Side-chain swaps in a minibinder against a fibrillin domain protein

The surface covered by the binder was largely nonpolar, made up of a short helix, several strands and their adjoining loops. It belonged to a plastid lipid-associated protein/fibrillin conserved domain-containing protein from Chlamydomonadales. The 85-residue minibinder lay across it with its second and third helices.

Target sequence: MTKAEIDRVLTRLEALNPVPTPLTTPEGLPGVSPLLLGEWDLVYASNGTVVTRTAPAQLLLTASQLPGVGLDEITQVLSLSETGALVASNTAVFGFGPLGSWRIGIEGVWRDAGDGRTARVLFDQVSVKPVGALGLKAPAWVPPLKLATGGLSGPGERRSGADWVTTFVDRDLRVGRGKTGNTFLFRRRPPQ

Starting binder: MLEKIFDKFEKEMEELMDEYQLDDEEGRRIKKRIKKGLKVLRKVVDRLEKRIGKEDDEEDAEIQYEIAELLLRSILEYVRRILRR

Predicted starting complex, target first:
């Protein structure tokens, strides 16, 4: 199936969107639809596997395109912080041959751009955690190394993040589109 | 510049292998895997350097250098933990 055929199918799906403004409550007040929250697996991306066009995501996309670099378990978790901010945690597992596999995460905040469906995506943290290396599986308790990105919290309102439009969401599926028209289809991760 | 960061990382990895005196069969297998992995990582670093060099925004480029360094530091630290035993 070509990208054009997939886009036409997704466009038809988007016309059936049950939640047109998922960044507002059903009453129209600020608030995130519960349908948006949860763990999502990426199942289709029109321009590669990295969902967000932030600088960290572009770096990881480049690495994933090299022969001999494995890429697996591409997941996005959308959750609310203790302060009510919508947090997006994007993770993938990168394989570097004999050095093993490494879970790389990009965490950021989604802010409503004002229309209830366009999120300004501002990353604030990158993390790296071993999955296993040198023939040894990493224990689950091994903490990740993290880099807080000052660029996300830099001065001035003019520092832009990547825009992300949620065009369809229900119990099972979510479609999003980036500013350049690239499309992403997510499937909700089944429980267990 | 990622090339200098990687050269330092590679030197530190070689020093780890020397420090822990991996003389038994398992140790020799670990050294072999590290050396092969360093070749893979050098290709990754070379490609990332080219991508970052095309980045128009200096702040975005700096963030990408920091992320690449974080990845290398994470790998070195985890290997150090494995070898310490």
């Amino acid at each position: 199936m070509t990208k054009a055929e997939i886009d036409r199918v997704l466009t038809r799906l988007e016309a059936l969107n049950p939640v047109p403004t998922p960044l507002t409550t059903p009453e129209g007040l600020p608030g995130v639809s519960p349908l948006l929250l949860g763990e999502w697996d990426l199942v289709y991306a029109s321009n590669g596997t990295v969902v967000t066009r932030t600088a960290p995501a572009q770096l990881l996309l480049t690495a994933s395109q090299l022969p001999g670099v494995g890429l697996d378990e591409i997941t996005q978790v959308l959750s609310l912080s203790e302060t009510g901010a919508l947090v997006a945690s994007n993770t993938a597992v990168f394989g570097f041959g004999p050095l093993g596999s490494w879970r790389i995460g990009i965490e950021g905040v989604w802010r409503d751009a004002g229309d209830g469906r366009t999120a300004r995506v501002l990353f604030d943290q990158v993390s790296v955690k071993p999955v296993g290396a040198l023939g040894l599986k990493a224990p689950a308790w091994v903490p990740p190394l993290k880099l807080a990105t000052g660029g996300l919290s830099g001065p001035g309102e003019r520092r832009s993040g990547a825009d992300w439009v949620t065009t369809f969401v229900d119990r099972d599926l979510r479609v999003g589109r980036g500013k350049t028209g690239n499309t992403f289809l997510f499937r909700r991760r089944p429980p267990q | 510049m990622l090339e200098k960061i990687f050269d330092k990382f590679e030197k530190e990895m070689e020093e780890l292998m020397d420090e822990y005196q991996l003389d038994d069969e398992e140790g020799r297998r670990i050294k072999k895997r590290i050396k092969k992995g360093l070749k893979v990582l050098r290709k990754v670093v070379d490609r990332l350097e080219k991508r970052i060099g095309k980045e128009d925004d200096e702040e975005d480029a700096e963030i990408q250098y920091e992320i690449a360094e974080l990845l290398l530091r994470s790998i070195l630290e985890y290997v150090r933990r494995i070898l310490r035993r």

All structures and effects were computed rather than measured, each effect by comparing predicted interfaces. Every round began from the best design so far, called the parent sequence.

Round 1 introduced leucine 41 to valine and serine 74 to glutamine, which lowered predicted binding. The leucine had rested against target Phe96 and Leu99, whereas valine only grazed Leu99. Glutamine kept the contact with target Val128, reached Leu145 and hydrogen-bonded to the backbone of Val128 and Pro143. Despite those new bonds, either swap could have caused the loss.

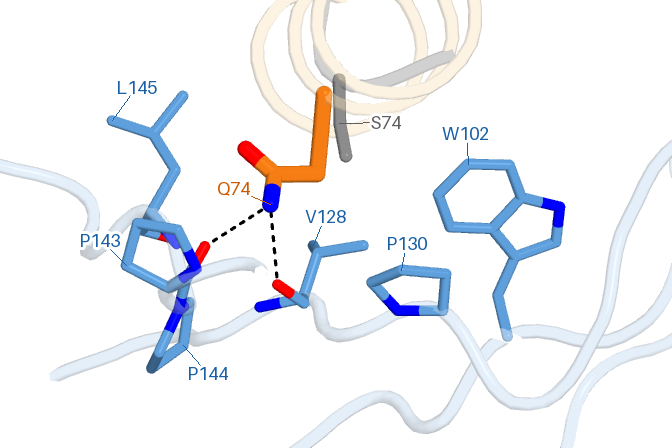
Serine 74 to glutamine near target Val128, Pro143 and Leu145, with the old side chain gray, the new one orange and target residues blue. These views use one predicted model apiece and draw its polar contacts as dashes; the text counts only contacts that most of the models share.

With isoleucine 34 to valine and glycine 37 to valine in place in round 2, predicted binding fell. The isoleucine had met target Leu134, and the glycine had lain near Pro98 and Leu99. The edited binder could not be placed reliably, so there were no new contacts to explain the result.

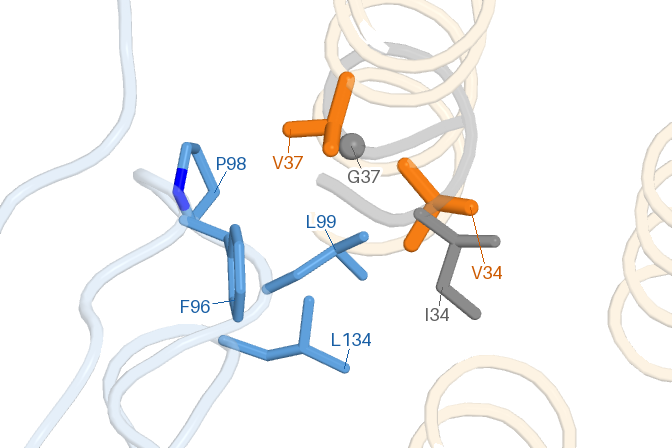
Glycine 37 to valine and isoleucine 34 to valine, near target Pro98, Leu99 and Leu134.

In round 3, valine 40 to phenylalanine left the modelled hold on the target tighter. From the second helix, valine had reached only target Phe96, while the ring also met Gly68, Val69, Gly97 and Pro98. A broad aromatic face probably suited the backbone left accessible by the glycines. This design became the parent sequence.

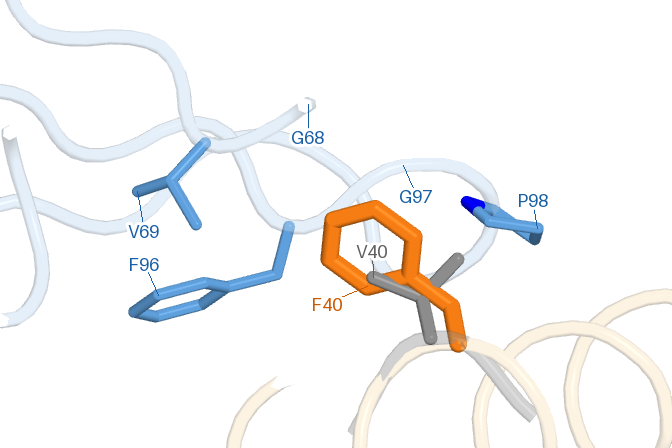
Valine 40 to phenylalanine, with target Gly68, Val69, Phe96, Gly97 and Pro98.

Edited by valine 44 to leucine in round 4, the binder was expected to bind about as strongly. Leucine added target Leu66 and Phe96 to the existing Val69 contact. The extra reach brought no evident benefit, and the swap was not kept.

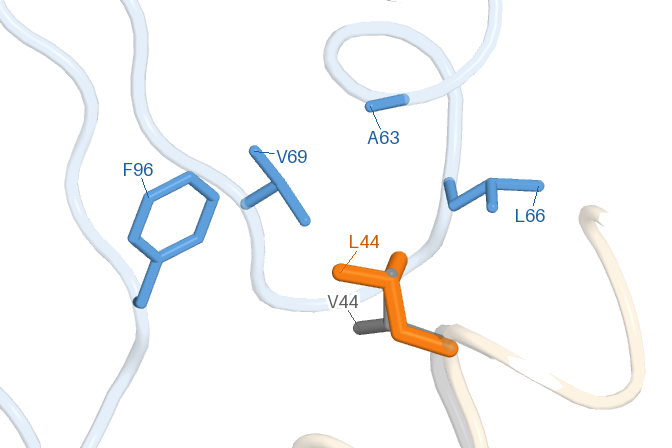
Valine 44 to leucine, beside target Leu66, Val69 and Phe96.

Round 5 tried glycine 37 to tryptophan: a far worse binder in the prediction. The indole met target Phe96, Leu99 and Leu134, but binder Phe40 lost target Gly97 and Pro98, and binder Lys36 also lost Pro98. Bulk in place of glycine may have pushed the helix away from this loop.

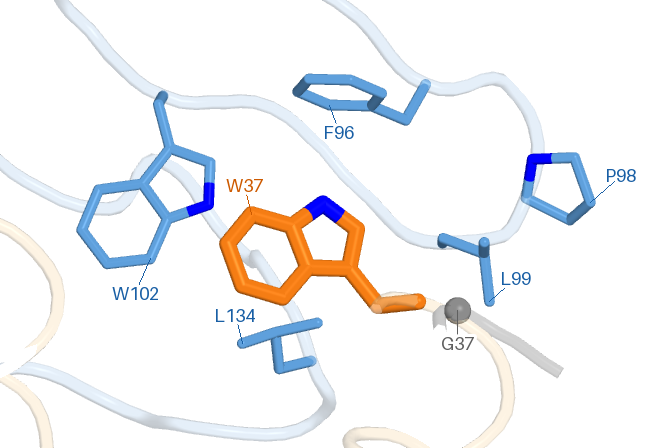
Glycine 37 to tryptophan, among target Phe96, Pro98, Leu99 and Leu134.

Introducing lysine 36 to arginine and isoleucine 67 to threonine in round 6 raised predicted binding. Arginine lay against target Pro98, as lysine had. Threonine, on the third helix, retained target Pro56 and Leu59 but gave up Val126, Thr149 and Leu152, while binder Leu70 picked up Thr149. These contacts did not explain the gain or assign it to either swap. Both entered the parent sequence.

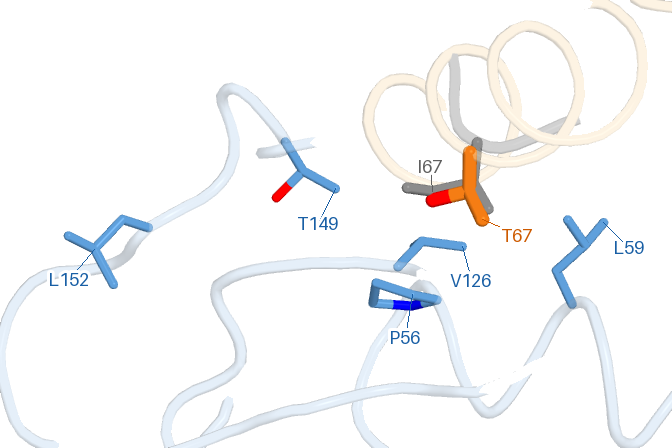
Isoleucine 67 to threonine, with target Pro56, Leu59, Val126, Thr149 and Leu152.

With alanine 68 to tryptophan and isoleucine 82 to serine in round 7, computed binding fell sharply. Tryptophan pressed against target Leu59, which alanine had scarcely reached, and position 82 exchanged target Leu134 for Leu136. The binder shifted, and its Tyr78 lost a hydrogen bond to the backbone of target Pro143. Crowding at 68, a polar group among leucines at 82, or both could have been responsible.

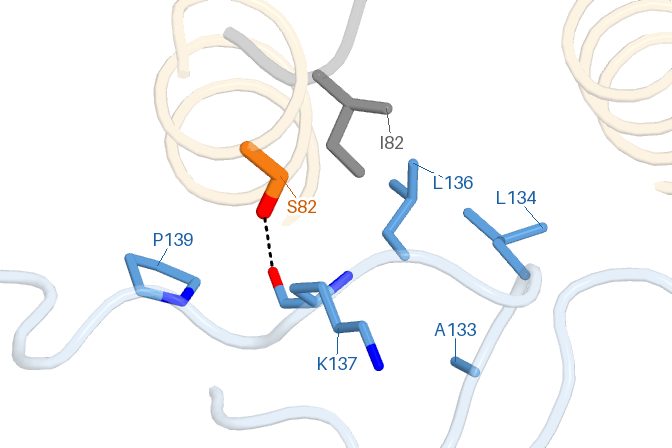
Isoleucine 82 to serine, near target Ala133, Leu134 and Leu136.

In round 8, valine 44 to alanine left the predicted hold far looser. The contact with target Val69 gave way to a glancing one with Leu66. Binder Arg47 also lost target Leu66, and binder Leu48 lost target Leu59. Since leucine had been tolerated, position 44 seemed to need at least the nonpolar bulk of valine.

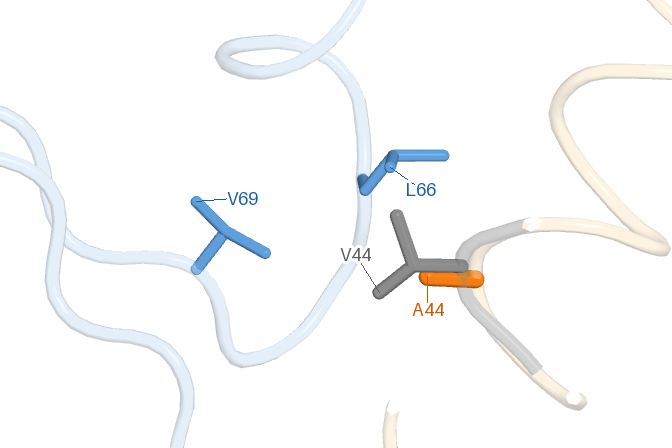
Valine 44 to alanine, beside target Leu66 and Val69.

After glutamate 66 to isoleucine in round 9, the binder was predicted to bind about as strongly as before. Glutamate had skimmed target Gly150 and Gly151, and isoleucine settled against Leu152, while binder Arg47 lost target Pro67. The new nonpolar contact offered no net advantage, and the parent sequence stood.

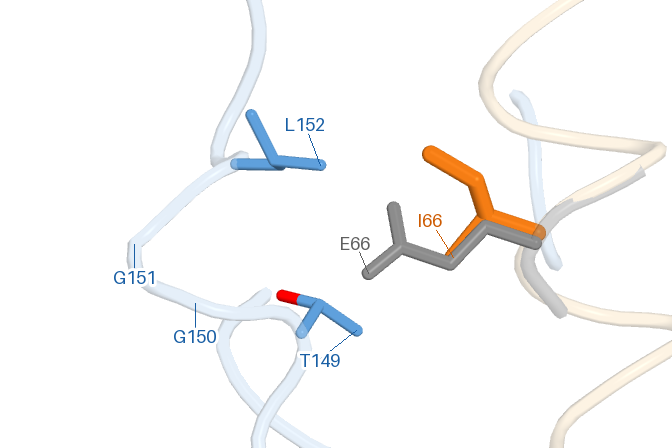
Glutamate 66 to isoleucine, near target Gly150, Gly151 and Leu152.

Round 10 paired isoleucine 30 to valine with valine 79 to isoleucine: essentially no change in modelled binding. Position 30 stayed at the fringe of target Leu134, while position 79 kept Leu134 and added Trp102. Both swaps preserved branched, nonpolar character, which may be why they were tolerated. Neither was retained.

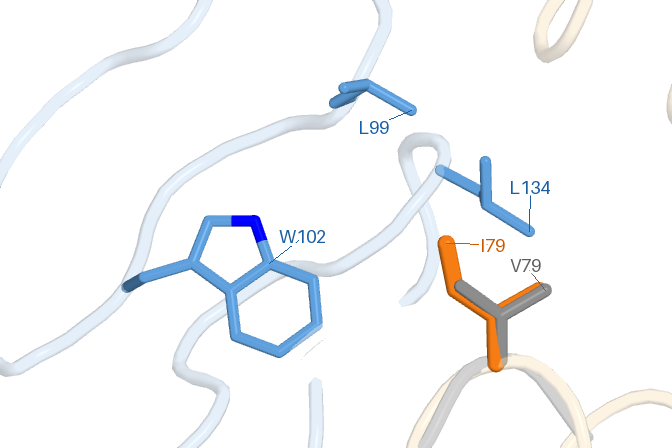
Valine 79 to isoleucine, with target Leu99, Trp102 and Leu134.

Introducing leucine 41 to valine and glutamate 66 to threonine in round 11 left predicted binding intact. Valine held target Leu99 but lost Phe96, which binder Ile75 now reached, and threonine made no lasting contact. This cast suspicion on the glutamine in round 1, although the backgrounds and partner swaps differed. The parent sequence was unchanged.

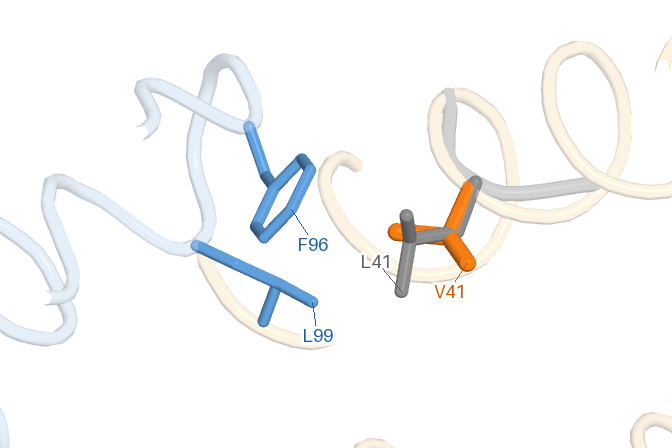
Leucine 41 to valine, beside target Phe96 and Leu99.

With valine 79 to arginine in round 12, predicted binding dropped steeply. Valine had sat against target Leu134, and no dependable arrangement emerged for the arginine variant. A long, charged side chain was plausibly a poor match for a nonpolar site that had accepted isoleucine.

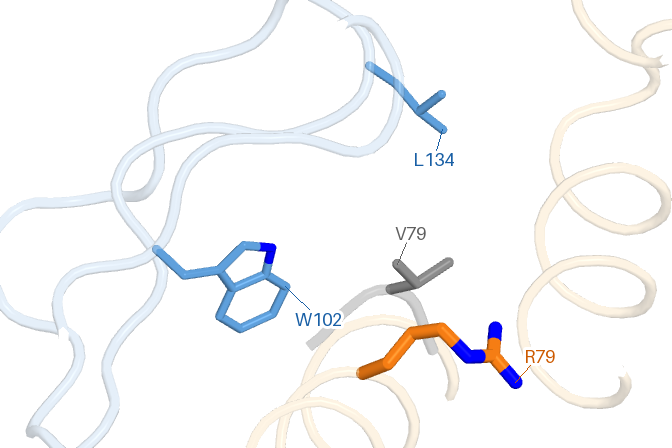
Valine 79 to arginine, near target Trp102 and Leu134.

In round 13, tyrosine 78 to phenylalanine and arginine 81 to tyrosine tightened the modelled hold. Without the hydroxyl, the ring at 78 lost its hydrogen bond to the backbone of target Pro143. It kept Trp102 and Pro130 and traded Lys129, Val142 and Leu145 for Gly132, Ala133, Ala138 and Pro139. Arginine 81 had only brushed target Leu145, whereas tyrosine lay against Pro139 and Trp141. The two rings probably fitted this nonpolar loop better, though their contributions were not separated. Both joined the parent sequence.

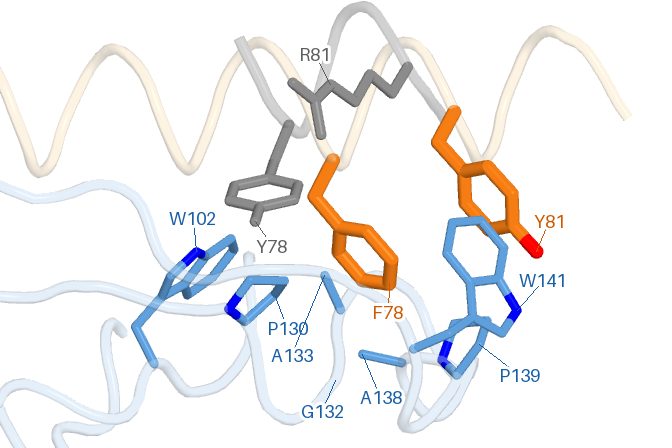
Tyrosine 78 to phenylalanine and arginine 81 to tyrosine, with target Trp102, Pro130, Pro139 and Trp141.

Edited by arginine 33 to tyrosine in round 14, the binder was expected to bind about as well. Arginine had contacted target Pro98 and Leu134 and hydrogen-bonded to the Pro98 backbone, while tyrosine only grazed both residues. That bond appeared dispensable, but the swap was not adopted.

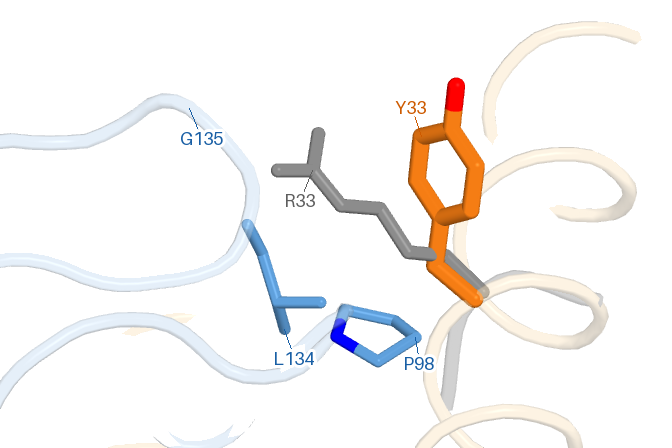
Arginine 33 to tyrosine, near target Pro98 and Leu134.

Round 15 combined arginine 33 to phenylalanine with arginine 47 to glycine: a worse predicted binder. Phenylalanine kept target Leu134 but lost Pro98. Glycine gave up target Thr62 and most of the contact with Leu66. Given the tolerance for tyrosine at 33, the likelier cause was glycine, which removes a side chain and tends to destabilize helices, though it was not tested alone.

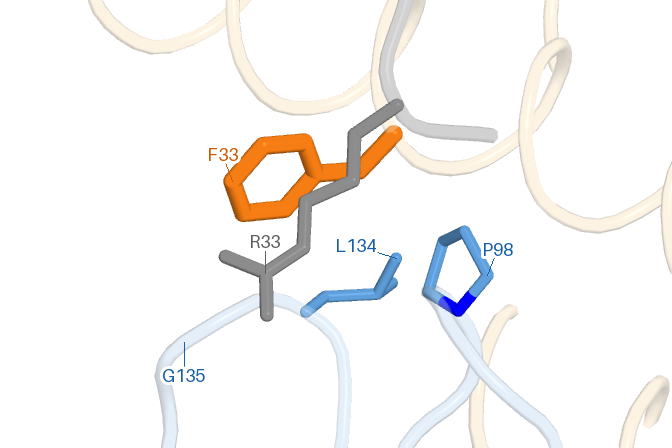
Arginine 33 to phenylalanine, with target Pro98, Leu134 and Gly135.

Introducing leucine 41 to threonine and isoleucine 82 to valine in round 16 left computed binding about level. Threonine kept target Phe96 but lost Leu99, and valine kept target Leu134 and Leu136 but lost Ala133. Binder Val44 and Ile75 gained contact with target Phe96, perhaps compensating. Neither swap was carried forward.

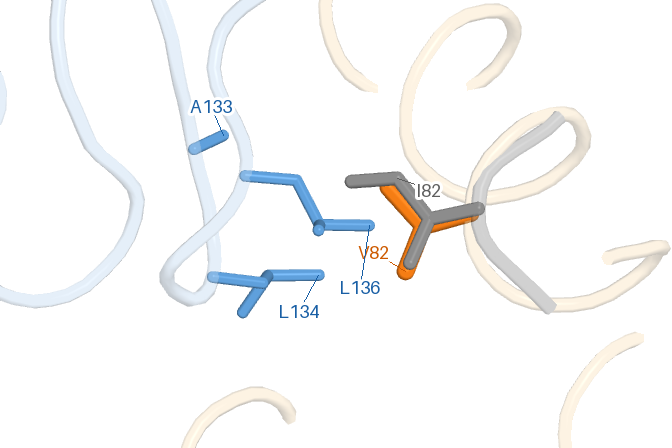
Isoleucine 82 to valine, beside target Ala133, Leu134 and Leu136.

The best design came from round 13. It carried lysine 36 to arginine, valine 40 to phenylalanine, isoleucine 67 to threonine, tyrosine 78 to phenylalanine and arginine 81 to tyrosine. Its predicted binding was far better than that of the starting binder, and its interface was modelled with confidence.

Final binder: MLEKIFDKFEKEMEELMDEYQLDDEEGRRIKKRIKRGLKFLRKVVDRLEKRIGKEDDEEDAEIQYETAELLLRSILEFVRYILRR

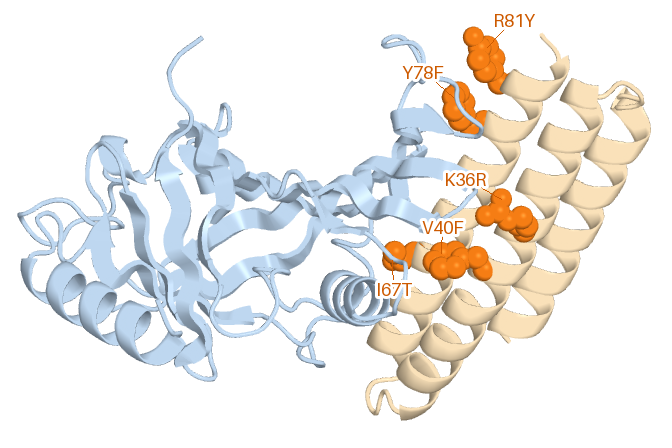
The final complex, with the target pale blue, the binder pale orange and the side chains that differ from the start as orange spheres.

Overall, the predictions favored nonpolar side chains sized to their sites. On the binder's second helix, that meant phenylalanine at 40 over target Val69 and Phe96 to Pro98, with valine or leucine at 44. On the third, it meant phenylalanine at 78 together with tyrosine at 81, against target Trp102, Pro139 and Trp141, and valine or isoleucine at 79 and 82 beside target Leu134. Binder Arg36 and Thr67 were favored as a pair, while positions 33, 41 and 66 allowed some variety.

The clearest things to avoid in the binder were tryptophan at 37, alanine at 44 and arginine at 79. Valine at 37, glycine at 47, tryptophan at 68, glutamine at 74 and serine at 82 were also suspect, though each was tried only alongside another swap. Added contacts or hydrogen bonds did not reliably improve predicted binding to this target.